# Editing a minibinder against a TGS domain-containing protein

The target was a TGS domain-containing protein from unclassified Chloroflexota.

Target sequence, possibly a single domain: MFEMIISVQLHTILQRQTPEGLVRAMEVSLSDGCTIADLIAHLGIKLSPDALLIAVNGRVADVHQPLSNGDHINLMPAISGG

Starting binder sequence: SEEEELEEEIEELLEDVGEVFRNMKRFLKEEEGEEEREEIYEEWEKFSKKFLRILKKNNPDVKETEERLYRIIEDVLYEQ

A model of the two together, with the target as the first chain:
């Protein structure tokens, strides 16, 4: 089984509260062939893909974009929490 | 009030837009040439247009956020 390592920067309500503090960045291991949609599911993000903004390696992307090993992802919601 | 809560959440989102723009700039490698600056600017505009479209779809009472986004773009463009 071949896996990719993806670097993810999480913004606003996507950030993860832990006992050590707020987690803004993490590395994620995914199988080859995964897309950004698969990453979102792996992270447990429940927001509709239509409410998320995605940048891959500094460029705007969508959920259908395939991931490559070493990709650097920014995820941000464009909705209010209420 | 609901209006005050919405505005506070939008301010938080805009602060993070700035952080995203700084990350995009860092990753695309800050270049001295005007052509690289234009490419980064175009990606920031693309991001901003998607942000506004999504925000307004989910929060139809949002106003005057476009001007604030362009101010963020200018601030990040000229940061070191």

The structures and binding effects described here may be plausible, but all were computed and none was measured.

## Design 1: V to L at position 17, V to Q at position 20, F to L at position 51

Predicted affinity decreased sharply from the starting binder, the first baseline. Binder residues V17, V20 and F51 had all rested against the target's M76. The variant could not be placed reliably, but reshaping this nonpolar cluster and adding a polar amide may have spoiled its fit.

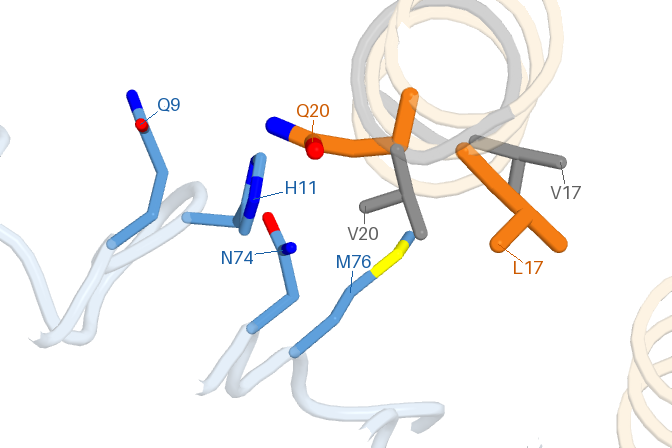
Binder edits V to Q at position 20 and V to L at position 17, overlaid on the earlier pose, with old side chains gray, new ones orange and target Q9, H11, N74 and M76 blue. In every panel, a dashed line is a polar contact in that particular model; a bond that most other predictions lack is treated as absent in the text.

## Design 2: E to D at position 43, F to G at position 47, F to Q at position 51

The calculation strongly disfavored this design and gave no dependable pose. The binder's F47 and F51 had both covered target L53 and M76. Removing both rings probably exposed that hydrophobic patch, although shortening binder residue 43 may also have mattered.

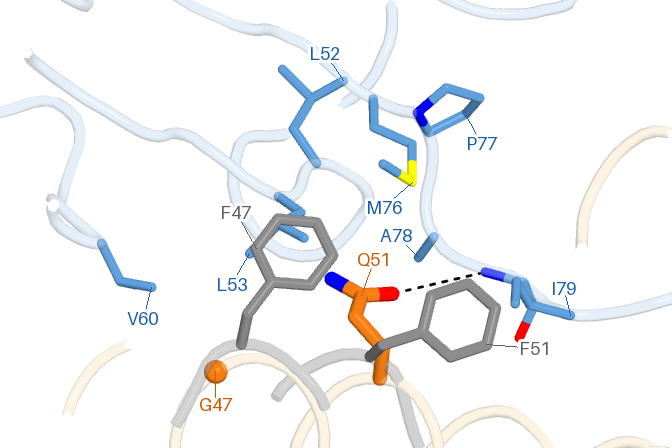
F to Q at position 51 and F to G at position 47, with target L53, V60, M76 and A78.

## Design 3: D to N at position 16, I to W at position 54

Computed binding went down steeply. Binder N16 still touched target T12 but lost the hydrogen bond to its backbone and the contacts with target H11 and M76. Binder W54 kept target A78 and reached I79 while leaving D50, A51 and L53, perhaps because its ring was too bulky. The binder's L13 and F47 also came off target M76.

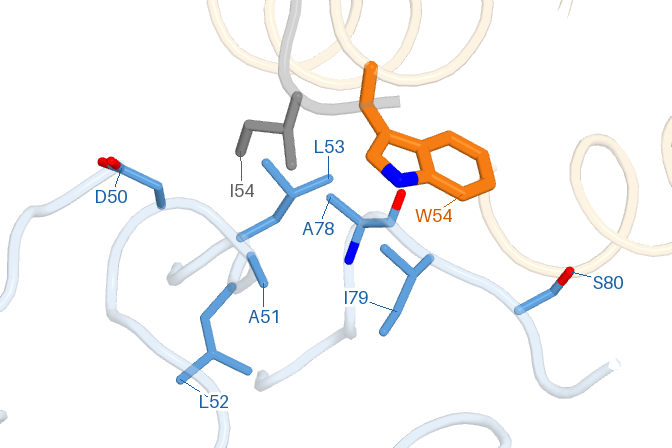
I to W at position 54, with target D50, A51, L53, A78 and I79.

## Design 4: D to N at position 16, F to M at position 27, L to F at position 55

Predicted binding was reduced. Binder N16 again kept only target T12, and the binder's E9 and L13 lost contacts too, despite gains elsewhere. Binder M27 retained the old ring's partners, while F55 made no lasting contact. The pattern suggested a loosened first helix.

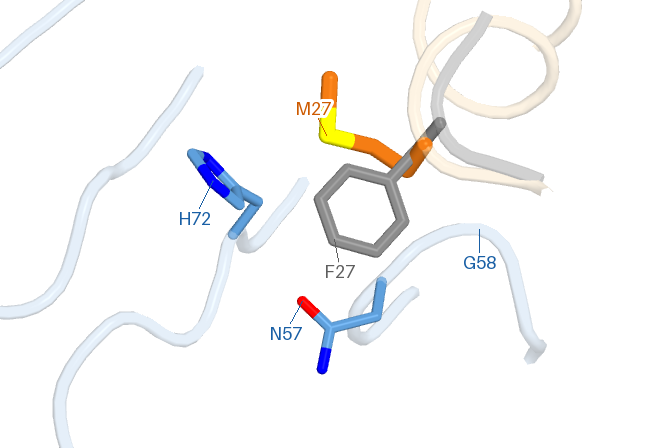
F to M at position 27, with target N57, G58 and H72.

## Design 5: L to P at position 13, E to R at position 43, F to H at position 47

Predicted affinity decreased greatly, and no trustworthy pose emerged. Each edit was a plausible cause: proline disrupts helices, the new arginine would face the target's positive R59, and histidine is a more polar partner for target L53, V60 and M76.

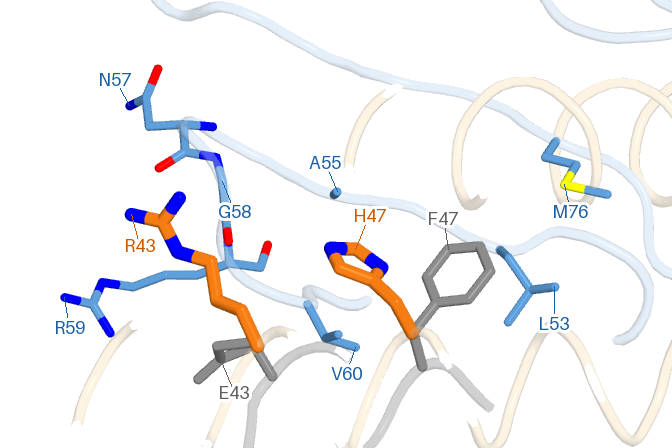
F to H at position 47 and E to R at position 43, overlaid on the earlier pose with target L53, R59, V60 and M76.

## Design 6: D to A at position 16, E to Q at position 43

Computed binding went up, and this design became the baseline. Binder A16 gave up target T12 but, unlike asparagine, stayed against H11 and M76. A small, helix-favoring side chain may have been worth more there than a hydrogen bond. Binder Q43 kept its predecessor's hydrogen bond to the target's V60 backbone, and binder E31 gained a salt bridge to target R59. Neither edit was tested alone.

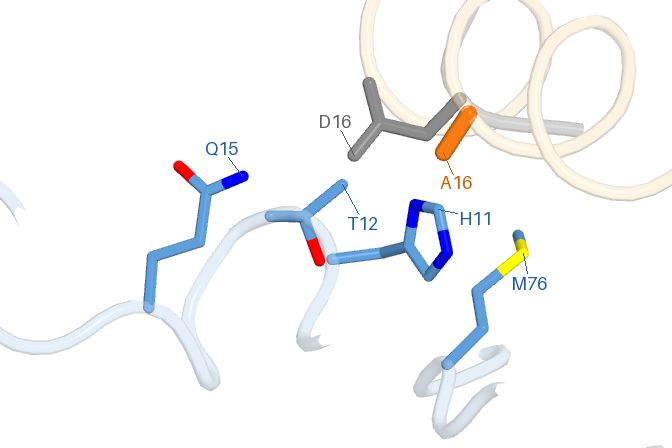
D to A at position 16, with target H11, T12 and M76.

## Design 7: E to D at position 19, F to I at position 27

Predicted binding was essentially unchanged, so the baseline stayed. The binder's shorter D19 lost a hydrogen bond to target H11, while binder I27 kept target N57 and H72 and added G58. The two effects may have been small or may have cancelled.

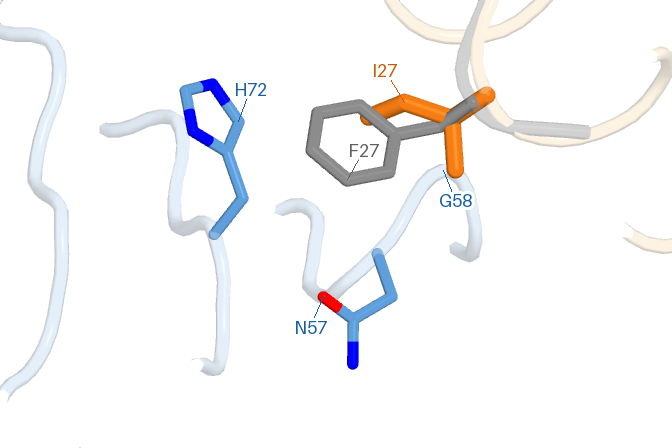
F to I at position 27, with target N57, G58 and H72.

## Design 8: M to R at position 24, E to W at position 32, K to W at position 46

This combination was heavily disfavored by the calculation, and its placement was uncertain. Binder M24 had lain against target G58, where arginine would bring positive charge near target R59. The tryptophans added bulk at sites that had met target R59 and V60, so crowding was also possible.

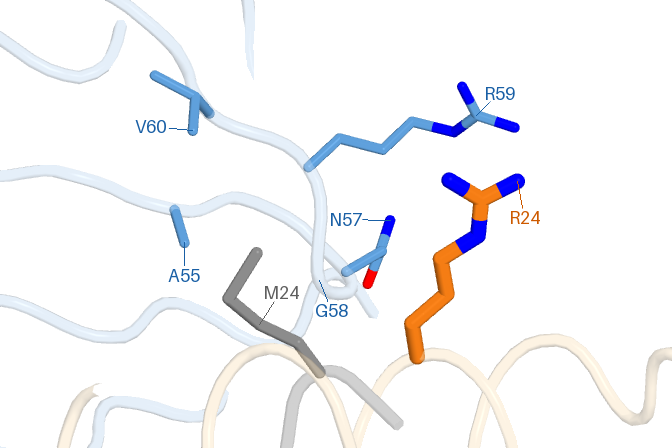
M to R at position 24, with target A55, G58 and R59.

## Design 9: E to Q at position 19, Q to R at position 43

Predicted binding was much reduced. Binder R43 sat close to target R59, and the like charges probably repelled each other. The binder's L28 lost its hold on target G58 and R59, and binder Q19 did not keep the hydrogen bond to target H11.

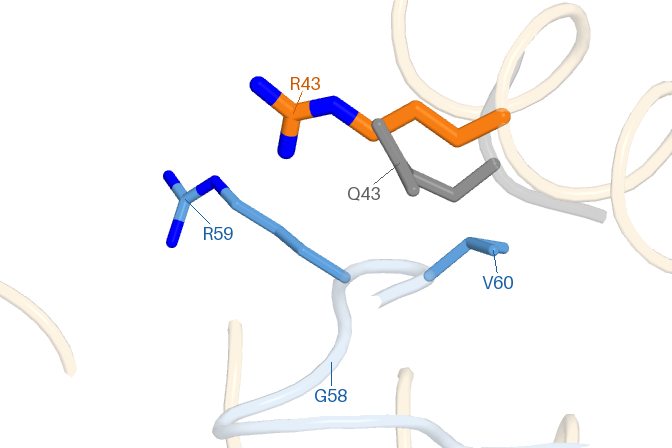
Q to R at position 43, with target G58, R59 and V60.

## Design 10: L to K at position 13, A to S at position 16, V to H at position 20

Computed binding went far down, leaving no reliable pose. All three replaced side chains were nonpolar and together had covered target H11, N74, M76 and P77. Burying polar or charged groups there probably meant stripping away their water with little return.

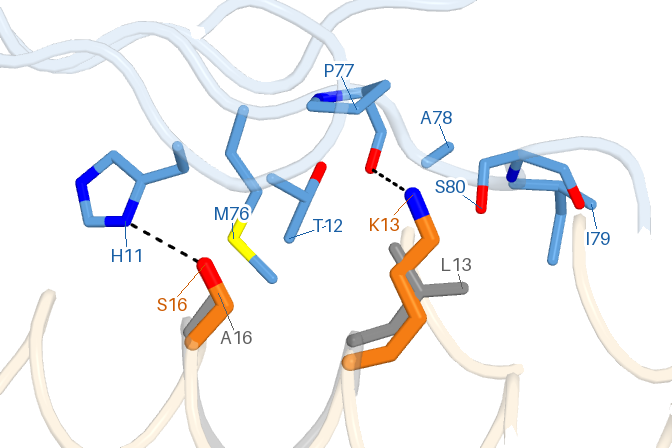
L to K at position 13 and A to S at position 16, with target H11, M76 and P77.

## Design 11: E to P at position 12, L to F at position 13, F to M at position 27

A large decrease in predicted affinity followed. The binder shifted, none of the new residues held a stable contact, and its I54 left target A51 and L53. Proline, which cannot donate a backbone hydrogen bond, may have distorted the first helix.

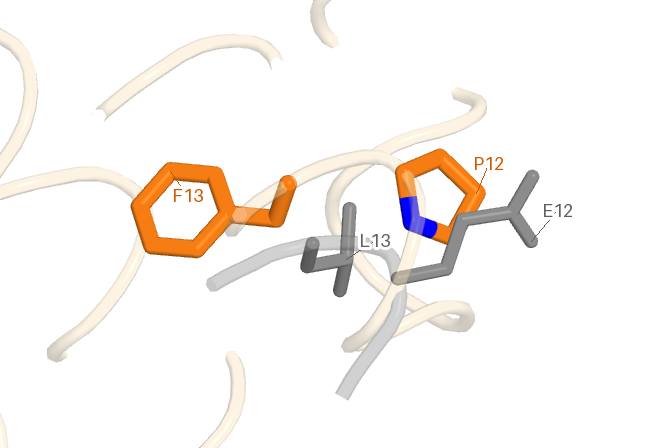
L to F at position 13 and E to P at position 12, with the old binder overlaid on the new pose and no target residue near enough to draw.

## Design 12: F to Y at position 27, Q to L at position 43

The pair was strongly disfavored by the calculation, which found no convincing pose. Leucine's side chain cannot hydrogen-bond, so the link to the target's V60 backbone was probably lost. The effect of tyrosine's added hydroxyl could not be separated.

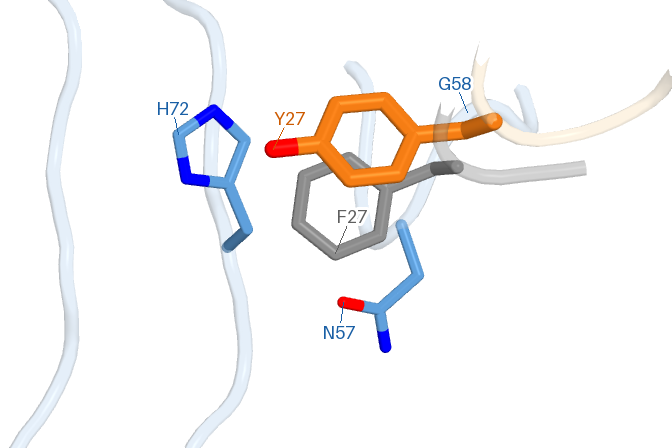
F to Y at position 27, with target N57, G58 and H72.

## Design 13: E to R at position 8, V to I at position 20, E to K at position 32

Predicted affinity increased, and all three edits entered the baseline. Binder I20, one carbon larger than valine, kept target H11 and N74 and also reached M76, a plausible source of the gain. Binder R8 made no persistent contact, and K32 traded a salt bridge with target R59 for a like-charge encounter, so their contacts did not explain the result.

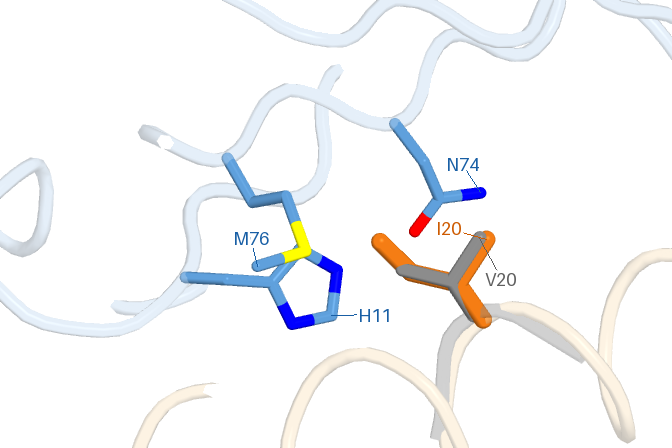
V to I at position 20, with target H11, N74 and M76.

## Design 14: F to I at position 47, I to F at position 54

Computed binding went down drastically, and the pose was unresolved. Binder F47 had covered target L53, V60 and M76, and binder I54 had met target A51, L53 and A78. The swap preserved composition, suggesting that side-chain shape mattered as well as hydrophobicity.

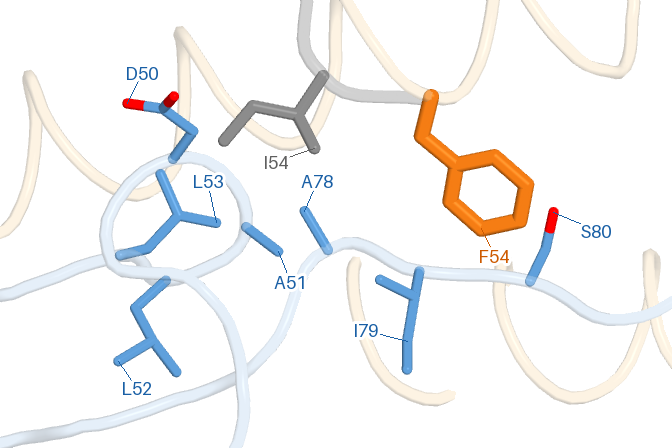
I to F at position 54, overlaid on the earlier pose with target A51, L53 and A78.

## Design 15: F to N at position 27, Q to N at position 43

Predicted binding was greatly reduced. Both asparagines kept the earlier partners, including the hydrogen bond to target V60, so local contacts did not explain the loss. Asparagine's poor helix propensity may have contributed. Farther away, binder L13 moved from target M76 and P77 to S80.

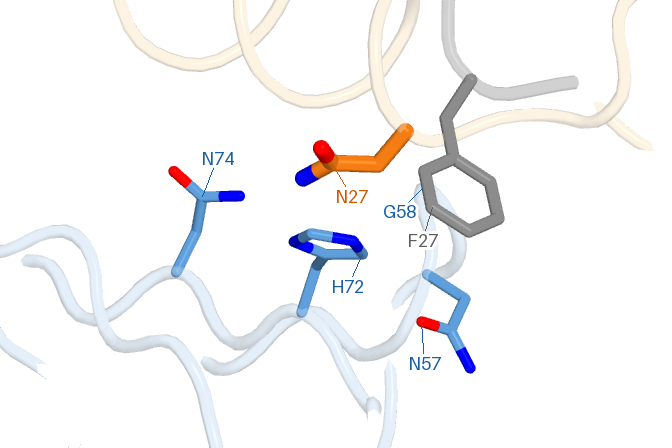
F to N at position 27, with target N57, H72 and N74.

## Design 16: F to R at position 27, K to I at position 29, W to L at position 44

The calculation favored this design, and its edits were kept. Binder R27 still lay against target N57 and H72 and added a hydrogen bond to H72, as arginine's long stem and polar tip allow. Binder M24 gained target A55, and binder K50 hydrogen-bonded to the target's A61 backbone. The binder's I29 and L44 made no consistent target contact but may have helped indirectly.

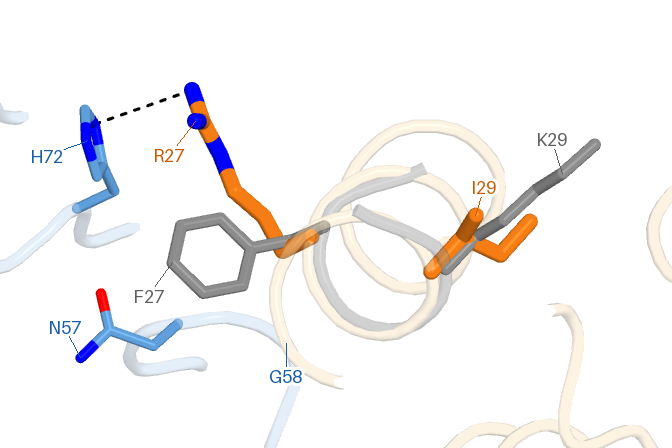
F to R at position 27 and K to I at position 29, with target N57, G58 and H72.

## The final design and what the target wants

Design 16, which also carried the edits of designs 6 and 13, was the best overall, with predicted binding greatly improved over the start.

Final binder sequence: SEEEELEREIEELLEAVGEIFRNMKRRLIEEKGEEEREEIYEQLEKFSKKFLRILKKNNPDVKETEERLYRIIEDVLYEQ

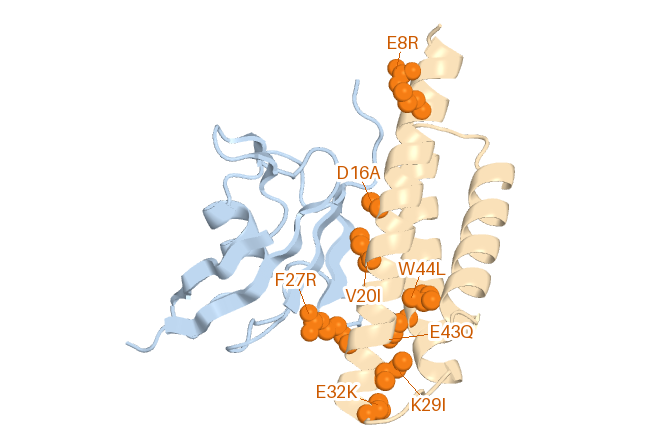
The final complex, with the target pale blue, the binder pale orange and side chains changed from the start as orange spheres.

The predictions favored nonpolar cover for the target's L53 and M76: L13, A16, V17 and I20 from the binder's first helix, and F47, F51 and I54 from its second. Around that core, they favored glutamine at binder position 43, hydrogen-bonded to the target's V60 backbone, and arginine at position 27, reaching target H72. Binder E31 and E39 supplied acidic partners for target R59.

They disfavored designs with polar residues in the core, aromatic rings at position 54, proline in the first helix, or arginine at positions 24 or 43, although lysine at position 32 was tolerated near target R59. Because every design combined edits, these preferences for individual positions remain inferences.